Variants of a nanobody against a bacterial ABM domain-containing protein

The target is an ABM domain-containing protein from bacteria, with this sequence: MGKVILTVQYDVKNEKRTDYLATVDKLKTHYATNQYVSYSVYEQRGKQNSFAEIILAHSEVAYKKFEESEDETADQLTAQLAEYIEGKTRYTTYIETK
The starting nanobody, numbered sequentially along the chain, is the first reference: QVQLVESGGGLVQAGGSLRLSCAASGRPFRVFVTGWFRQAPGKEREFVAAITTYGGTTYYADSVKGRFTISRDNAKNTVYLQMNSLKPEDTAVYYCAAGGALSNFRDPDYYSYWGQGTQVTVSS

In silico complex, binder last:
């Protein structure tokens, strides 16, 4: 069973950068003990306020569990992110090669 | 991977009603808005309605306001479009879309996930 990576890319409003990073820090803390996935966030090299969130699941089963899980804390933090993000949100899923 | 499946389309007489459903697979990560678009033959895809994932705020195109209602059932990961007082000019393929930025929810280019569409035909 191969690993799965979900990448989610978007831009953040310039005036919301500080709020965005604070909310992302709370998301990192929240996911640190998640049994299905690890979570990380990266800023695009050379393009300020362009970010990628990375969800890594160690199997397709773990990824399904993550997708199916209810997560009130993540929902509340996600609602905050919606106010900071602008433009198109892009989703790409990668599956580990055999 | 969010997959969207529309249902509920069909043939209906003018003045009638239809309810479209858009079921999402799983819980979509970082999806902030779900919307309905429609496309008649030879025309560009046009905005119909949208609902925000958080807060449930609704938006409508002027041509459908007062006749159509968008809603969400969180337990089923499903968004509905209730279409009342249908007119022949409502005839189109209706598409469900998800993702979209809150500031650009009327623009189909800002949606990342699309269903395959469901035909609605309103006869005179």
């Amino acid at each position: 069973m191969g690993k799965v990576i979900l990448t989610v890319q978007y831009d953040v409003k310039n005036e919301k950068r500080t709020d965005y990073l604070a909310t992302v820090d709370k998301l990192k803390t929240h996911y640190a003990t998640n049994q299905y996935v690890s979570y990380s966030v990266y800023e695009q090299r050379g393009k300020q306020n362009s970010f990628a969130e990375i969800i890594l699941a160690h199997s397709e089963v773990a990824y399904k569990k993550f997708e199916e899980s209810e997560d009130e804390t993540a929902d509340q933090l996600t609602a905050q992110l919606a106010e900071y993000i602008e433009g198109k949100t892009r989703y790409t899923t990668y599956i580990e090669t055999k | 991977q969010v997959q969207l499946v529309e249902s509920g389309g069909g043939l209906v007489q003018a003045g009638g009603s239809l309810r479209l459903s858009c079921a999402a697979s799983g819980r979509p990560f970082r999806v902030f808005v779900t919307g309905w678009f429609r496309q008649a033959p030879g025309k560009e895809r046009e905005f119909v309605a949208a609902i925000t994932t958080y807060g449930g705020t609704t938006y409508y195109a002027d041509s459908v306001k007062g006749r159509f209602t968008i809603s969400r059932d969180n337990a089923k990961n499903t968004v509905y479009l209730q279409m009342n007082s249908l007119k022949p000019e409502d005839t189109a393929v209706y598409y469900c879309a998800a993702g979209g930025a809150l500031s650009n929810f009327r623009d189909p280019d800002y949606y990342s996930y699309w269903g395959q569409g469901t035909q609605v035909t309103v006869s005179s």
The structures here are model-generated and the binding effects are predictions scored from those modelled interfaces; nothing has been measured.

The first variant carries three mutations: F to Y at position 29, F to Y at position 32, and S to E at position 112. F29, in CDR1, packs against the target's L6, V8, I55 and F66, and F32 in the same loop against T78, A82 and I85. S112, in CDR3, hydrogen-bonds through its side chain to the backbone of T89 and rests on Y91. If this trio is tested, it is predicted to come out behind the reference, which stays in place. The model does not settle on a placement for the new side chains. Glutamate is larger than serine and charged, which may cost the bond to T89.

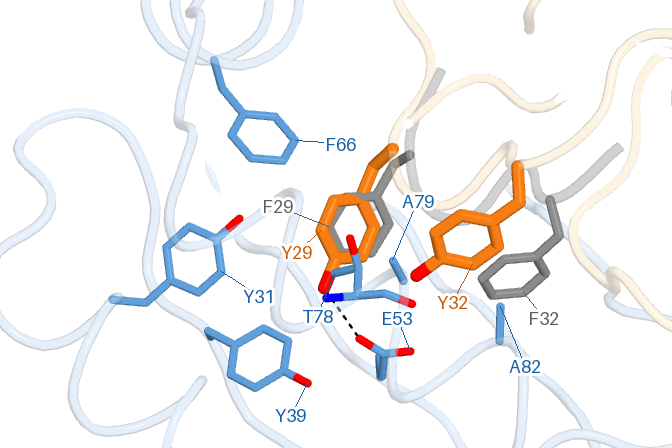
F29Y and F32Y, with the old side chains in gray, the new ones in orange and the target's residues, including E53, F66, T78 and A82, in blue. Each close-up shows one of several predicted models, with close polar atoms joined by dashes; some don't hold up in repeat predictions, and the text doesn't count them.

The next variant, again built on the starting design, combines F to L at position 29 with V to R at position 31. F29 fills the apolar patch just described; V31, also in CDR1, packs on the target's Y91. With both mutations, the predicted hold of the binder on the target loosens, and the reference is kept. Neither new residue has a dependable modelled position. Arginine is much bigger than valine and charged, so it probably suits the spot beside Y91 less well, though leucine may share the blame.

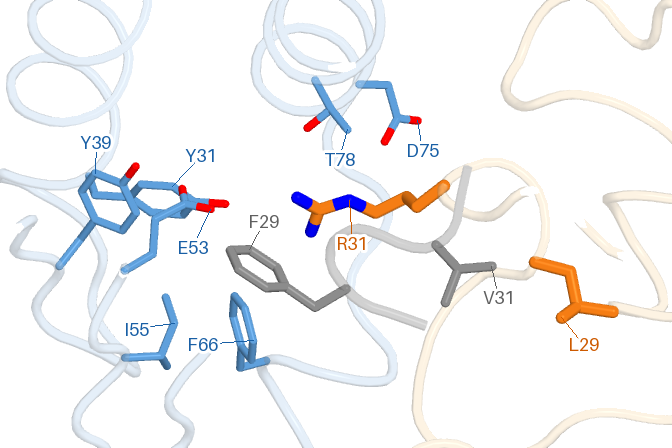
F29L and V31R laid onto the earlier design's pose, with target residues including I55, F66 and T78.

Here F becomes P at position 32 and Y becomes W at position 54. F32 touches T78, A82 and I85, while Y54, in CDR2, packs on the target's D75, T78 and A79. Our model suggests that the pair hinders recognition of the target, so the reference does not change. The new contacts cannot be read with confidence. Tryptophan is bulkier than tyrosine and may not fit the same space, but the two mutations are not separated.

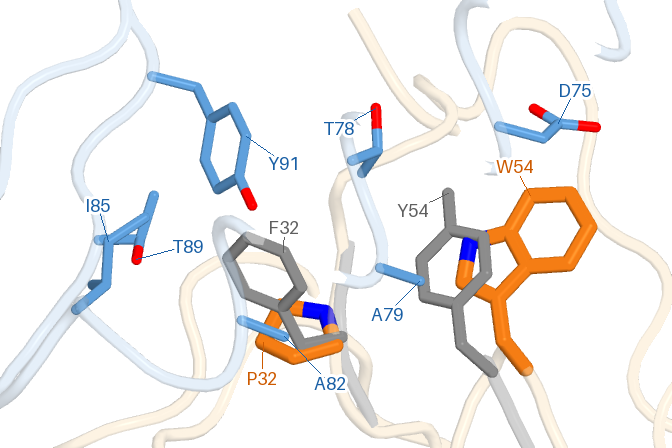
Y54W and F32P laid onto the earlier design's pose, with target residues including D75, T78, A79 and A82.

Another variant changes R to N at position 30, Y to W at position 110 and Y to S at position 113. R30, in CDR1, is busy: it forms a salt bridge with the target's E53, hydrogen-bonds to T78, packs on V8 and L81, and bonds to Y91 through its backbone. In CDR3, Y110 packs on G87 and K88, and Y113 on Y91. This variant's predicted grip on the target is far looser than before, and it is dropped. The model gives no reliable view of the replacements. Asparagine is neutral and cannot pair with E53's charge, a likely part of the loss.

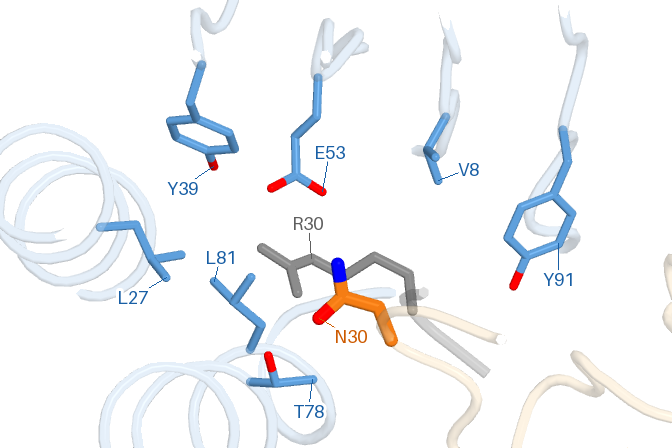
R30N laid onto the earlier design's pose, with target residues including V8, E53, T78 and Y91.

The following variant pairs F to V at position 32 with S to D at position 112. The first residue packs on T78, A82 and I85; the second bonds to the backbone of T89 and touches Y91. The sequence containing both is predicted to bind the target much more loosely, and the reference stands. No trustworthy contacts emerge for V32 or D112. Aspartate, like glutamate, is charged and larger than serine, so it may disturb the bond at T89; valine's share is unknown.

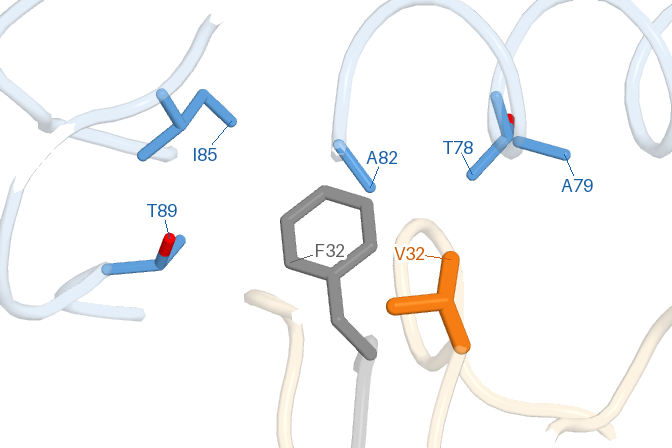
F32V, with target residues T78, A79, A82, I85 and T89.

Three mutations come next: Y to H at position 54, Y to Q at position 110 and S to N at position 112. Y54 lies on D75, T78 and A79, Y110 on G87 and K88, and S112 holds the T89 backbone. If this set is tested, it is expected to come out behind the reference, which is retained. The poses of the new side chains are uncertain. Glutamine has no aromatic ring to lay against G87 and K88, which may explain some of the drop.

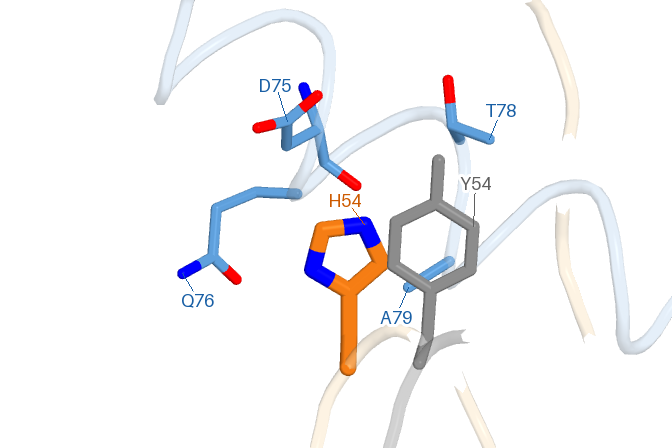
Y54H, with target residues D75, Q76, T78 and A79.

This variant joins R to V at position 30 and Y to L at position 54. R30 supplies the salt bridge to E53 and the bond to T78, and Y54 covers D75, T78 and A79. With the two together, the predicted hold on the target loosens greatly, so neither is carried forward. Where the new side chains settle is unclear. Valine carries no charge, so E53 probably loses its partner.

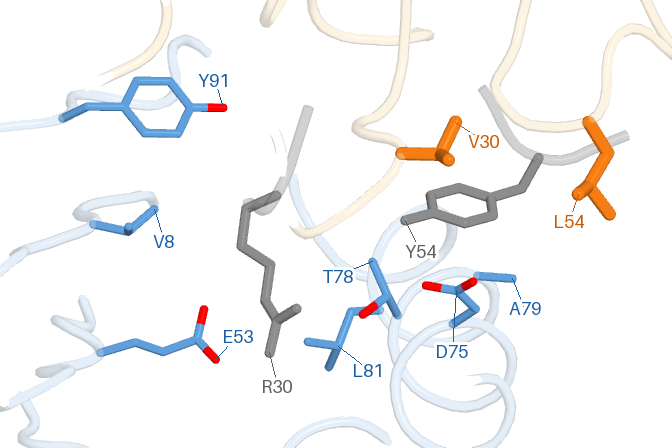
R30V and Y54L laid onto the earlier design's pose, with target residues including E53, D75, T78 and A79.

Two CDR3 mutations follow: A to S at position 101 and D to R at position 107. A101 only grazes the target's G87, and D107 has no lasting contact with the target. Our model suggests that the pair enhances recognition of the target, and this variant becomes the new reference. The side chain of S101 now hydrogen-bonds to the backbone of G87, and neighboring G100 gains backbone bonds to T89 and Y91. Serine's hydroxyl allows a bond that alanine's side chain cannot make, a plausible source of the gain. R107 still touches nothing steadily, so its contribution cannot be read from the contacts.

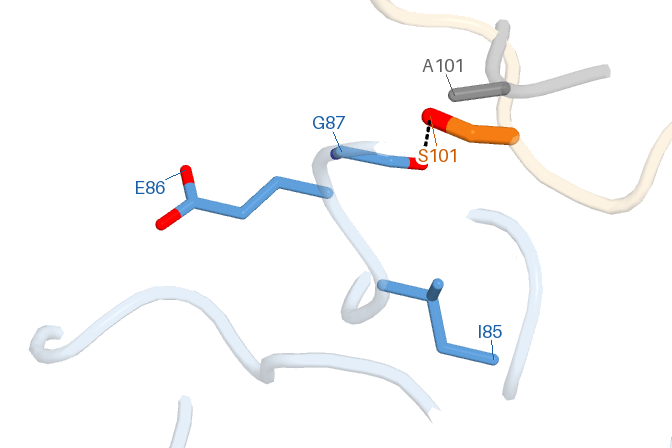
A101S, with target residues I85, E86 and G87.

On this new reference, F becomes P at position 32, T becomes S at position 53 and D becomes E at position 109. F32 now packs on L81 as well as T78, A82 and I85. T53, in CDR2, has no steady contact, and D109, in CDR3, bonds to K88 through its backbone. The variant's predicted grip is far looser than before, and the reference remains. No clear pose is available. The contacts do not explain so large a drop, since glutamate has the same backbone as aspartate.

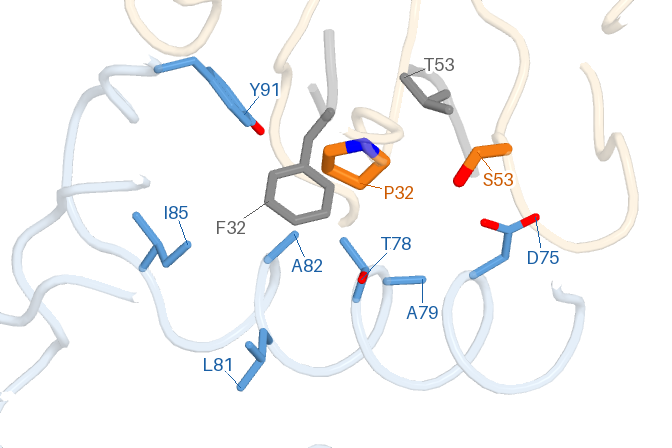
F32P and T53S, with target residues including D75, T78, L81 and A82.

The next variant has F to Y at position 29, Y to W at position 110 and S to K at position 112. These residues cover, in turn, the patch of L6, V8, I55 and F66; G87 and K88; and T89 with Y91. The sequence containing all three is predicted to bind the target much more loosely, and it is set aside. The modelled contacts are too uncertain to interpret. Lysine is far longer than serine and charged, so it may not keep the bond to T89.

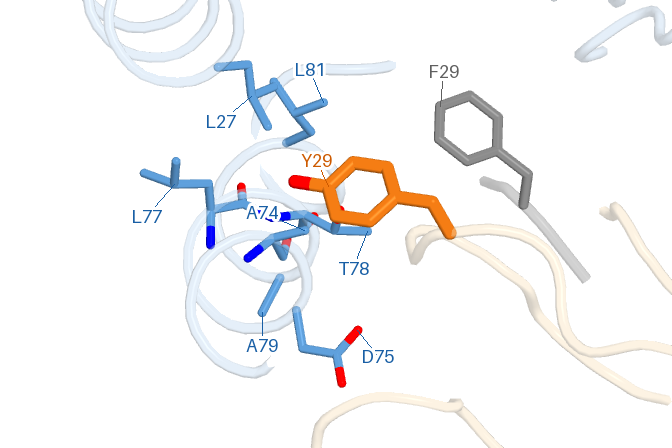
F29Y laid onto the earlier design's pose, with target residues including L27, A74, T78 and L81.

Now F to P at position 32 is combined with S to N at position 112. F32 sits against T78, L81, A82 and I85, and S112 bonds to the T89 backbone. If the pair is tested, it is predicted to come out far behind the reference, which stays. Neither replacement can be placed securely. Asparagine is uncharged but still larger than serine, so size alone may be awkward here.

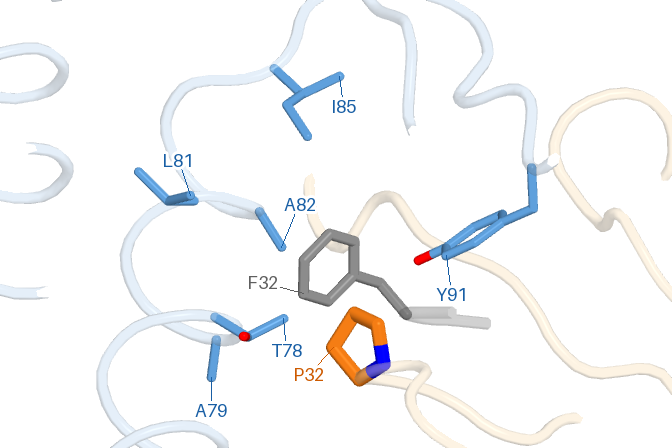
F32P, with target residues including T78, L81, A82 and I85.

This variant takes G to T at position 99 and Y to E at position 110, both in CDR3. G99 has only slight contact with Y91, while Y110 packs on G87 and K88. With these mutations, the predicted hold on the target loosens greatly, and the reference is unchanged. The new contacts stay unresolved. Glutamate could in principle attract K88, but it gives up tyrosine's ring, which may matter more.

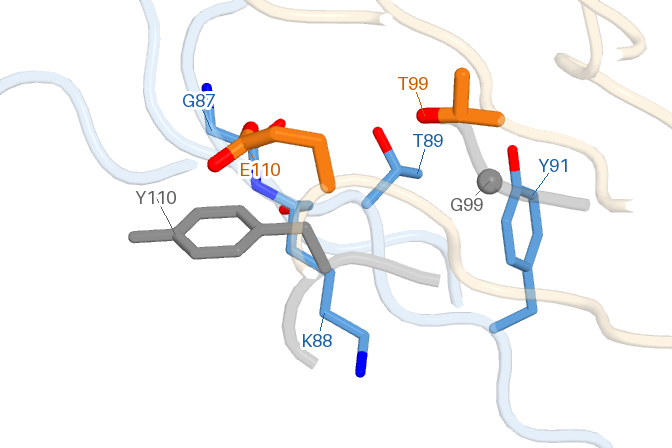
Y110E and G99T, with target residues G87, K88, T89 and Y91.

Three mutations are made together here: R to I at position 30, V to W at position 31 and S to Y at position 101. R30 pairs with E53, V31 packs on Y91, and S101 holds the backbone of G87. Our model suggests that the trio strongly hinders recognition of the target, and it is not adopted. None of the three has a convincing pose. Isoleucine is uncharged and cannot replace the salt bridge to E53, though the two bulky aromatics may also do harm.

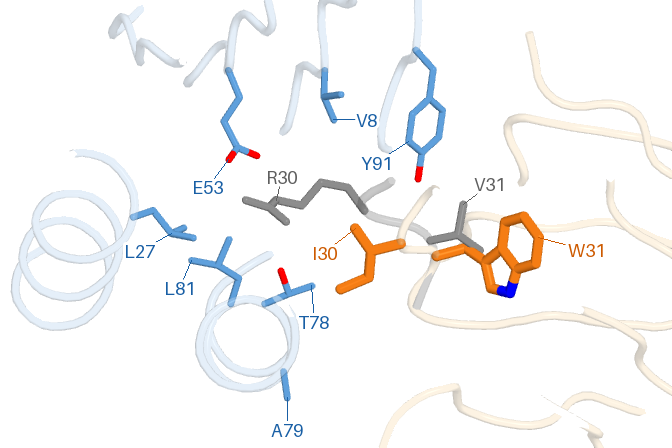
R30I and V31W laid onto the earlier design's pose, with target residues including E53, T78, L81 and Y91.

A further CDR3 pair is G to D at position 99 and S to D at position 101. G99 lightly touches Y91, and S101 makes its side-chain bond to the G87 backbone. The variant's predicted grip on the target is far looser than before, so the reference holds its place. The model is unsure how the new loop sits. Two added negative charges near the target's E86 may be unfavorable.

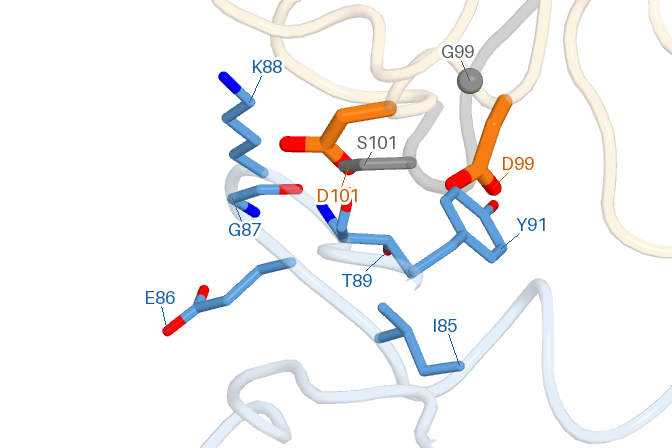
S101D and G99D laid onto the earlier design's pose, with target residues including I85, E86, G87 and Y91.

Next, Y becomes L at position 54 and S becomes K at position 103. In the current reference Y54 packs on T78 and A79, and S103, in CDR3, hydrogen-bonds through its side chain to the backbone of G87. The sequence containing both is predicted to bind the target much more loosely, and is not kept. Their positions are poorly defined. Leucine is greasy but lacks tyrosine's ring and hydroxyl, which may weaken the CDR2 contact; lysine's effect cannot be separated.

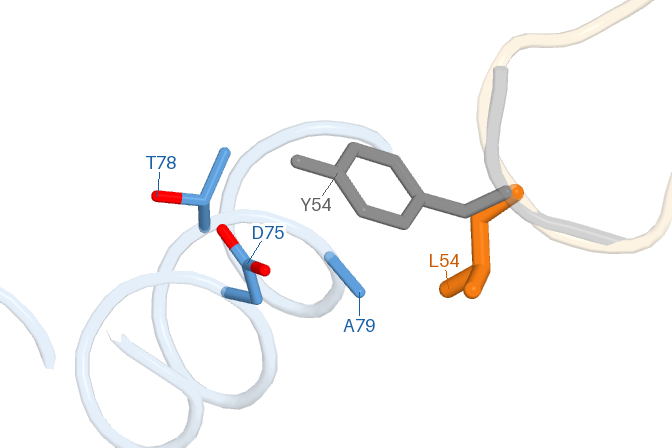
Y54L laid onto the earlier design's pose, with target residues D75, T78 and A79.

The next variant changes R to T at position 27, V to I at position 31 and Y to R at position 113. R27, in CDR1, forms a salt bridge with the target's D75, and V31 and Y113 both pack on Y91. If this set is tested, it is predicted to come out far behind the reference, which is retained. The replacements have no dependable placement. Threonine is neutral, so the pairing with D75 is probably lost.

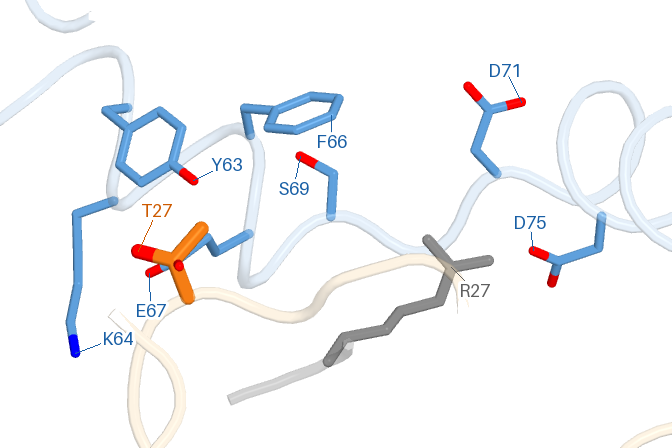
R27T laid onto the earlier design's pose, with target residues including F66, E67, S69 and D75.

This variant brings F to K at position 29, F to P at position 32 and Y to W at position 111. F29 packs on L6, V8, I55 and F66; F32 on T78, L81, A82 and I85; Y111, in CDR3, scarcely meets K88. With all three, the predicted hold on the target tightens greatly, and the variant becomes the reference. The side chain of K29 hydrogen-bonds to the backbone of F66 and S69 and packs on F66 and E67. P32 keeps T78 and A82, and W111 still hardly touches K88. Elsewhere R27 pairs with E70, and Y54 trades T78 for E72. Lysine's new polar contacts are the likeliest source of the gain, but no variant isolates them.

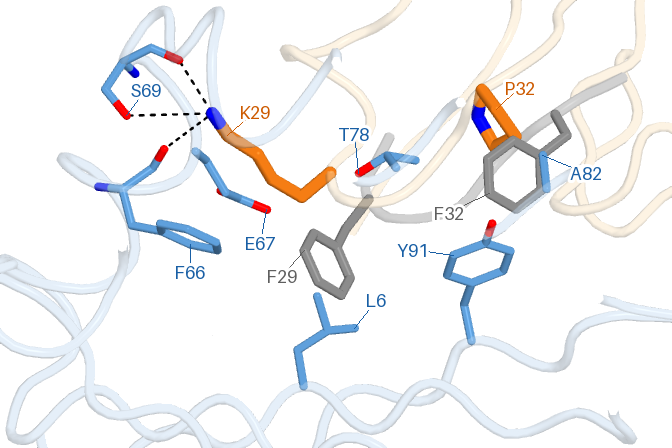
F29K and F32P, with target residues including F66, E67, S69, T78 and A82.

On that reference, R becomes T at position 30, S becomes V at position 101 and Y becomes H at position 113. R30 still bridges to E53 and bonds to T78, S101 now bonds through its side chain to the backbone of I85, and Y113 packs on Y91. Our model suggests that the trio strongly hinders recognition of the target, and the reference is kept. The new side chains cannot be located with confidence. Threonine has no charge to offer E53, which probably contributes.

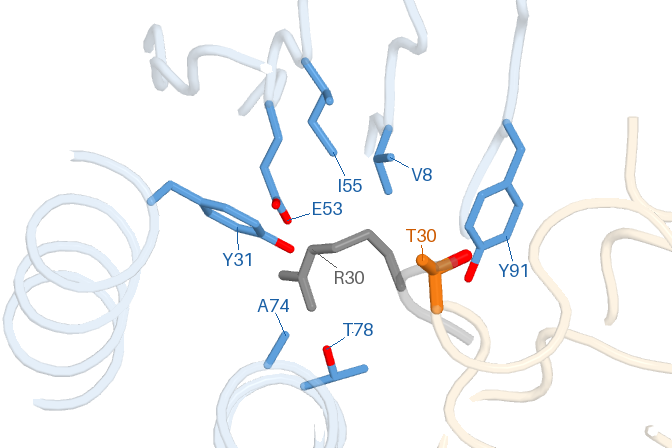
R30T laid onto the earlier design's pose, with target residues including V8, E53, T78 and Y91.

The best design overall, predicted to be far better than the start, carries F29K, F32P, A101S, D107R and Y111W: QVQLVESGGGLVQAGGSLRLSCAASGRPKRVPVTGWFRQAPGKEREFVAAITTYGGTTYYADSVKGRFTISRDNAKNTVYLQMNSLKPEDTAVYYCAAGGSLSNFRRPDYWSYWGQGTQVTVSS

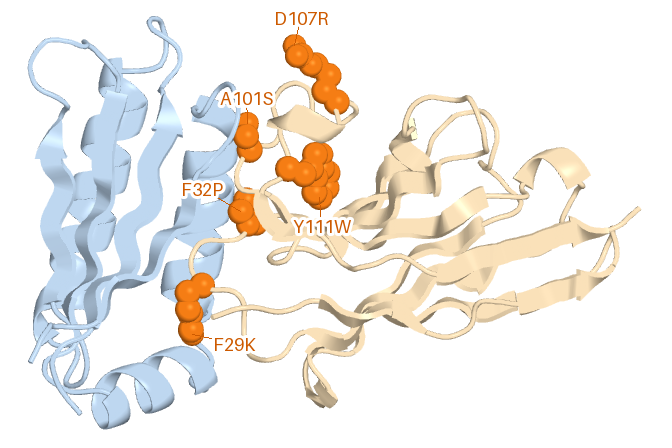
The whole final complex, with the target in pale blue, the binder in pale orange, and the side chains that differ from the start as orange spheres.

What the predictions favor is a binder that answers this target's acids with positive charge from CDR1. An arginine at position 30 reaches E53, and every neutral substitute tried there (N, V, I, T) sits in a variant that falls far behind. An arginine at position 27 meets D75 or E70, and the one set with threonine there also loses. At position 29, lysine appears in the largest gain, bonding to the backbone of F66 and S69, while tyrosine and leucine appear only in losing sets. Position 32 is less settled: proline fails in three combinations and succeeds in one, beside K29 and W111, so it should not be judged alone.

Around T78, A79 and D75, tyrosine at position 54 is favored over tryptophan, histidine or leucine. Tyrosines at 110 and 113 serve G87 and Y91, and no replacement tried at either is favored. Valine suits position 31, where larger side chains accompany losses.

The stretch from I85 to T89 seems to want small residues in CDR3. Serines at 101, 103 and 112 bond to its backbone, and each larger or charged replacement tried there belongs to a losing set, as does valine at 101, which has no hydroxyl. Glycine at 99 is also best left alone. The main things to avoid are neutral residues at 27 and 30, and bulk or added charge at the serines. Since every variant combines mutations, these are leanings for each position, not isolated effects.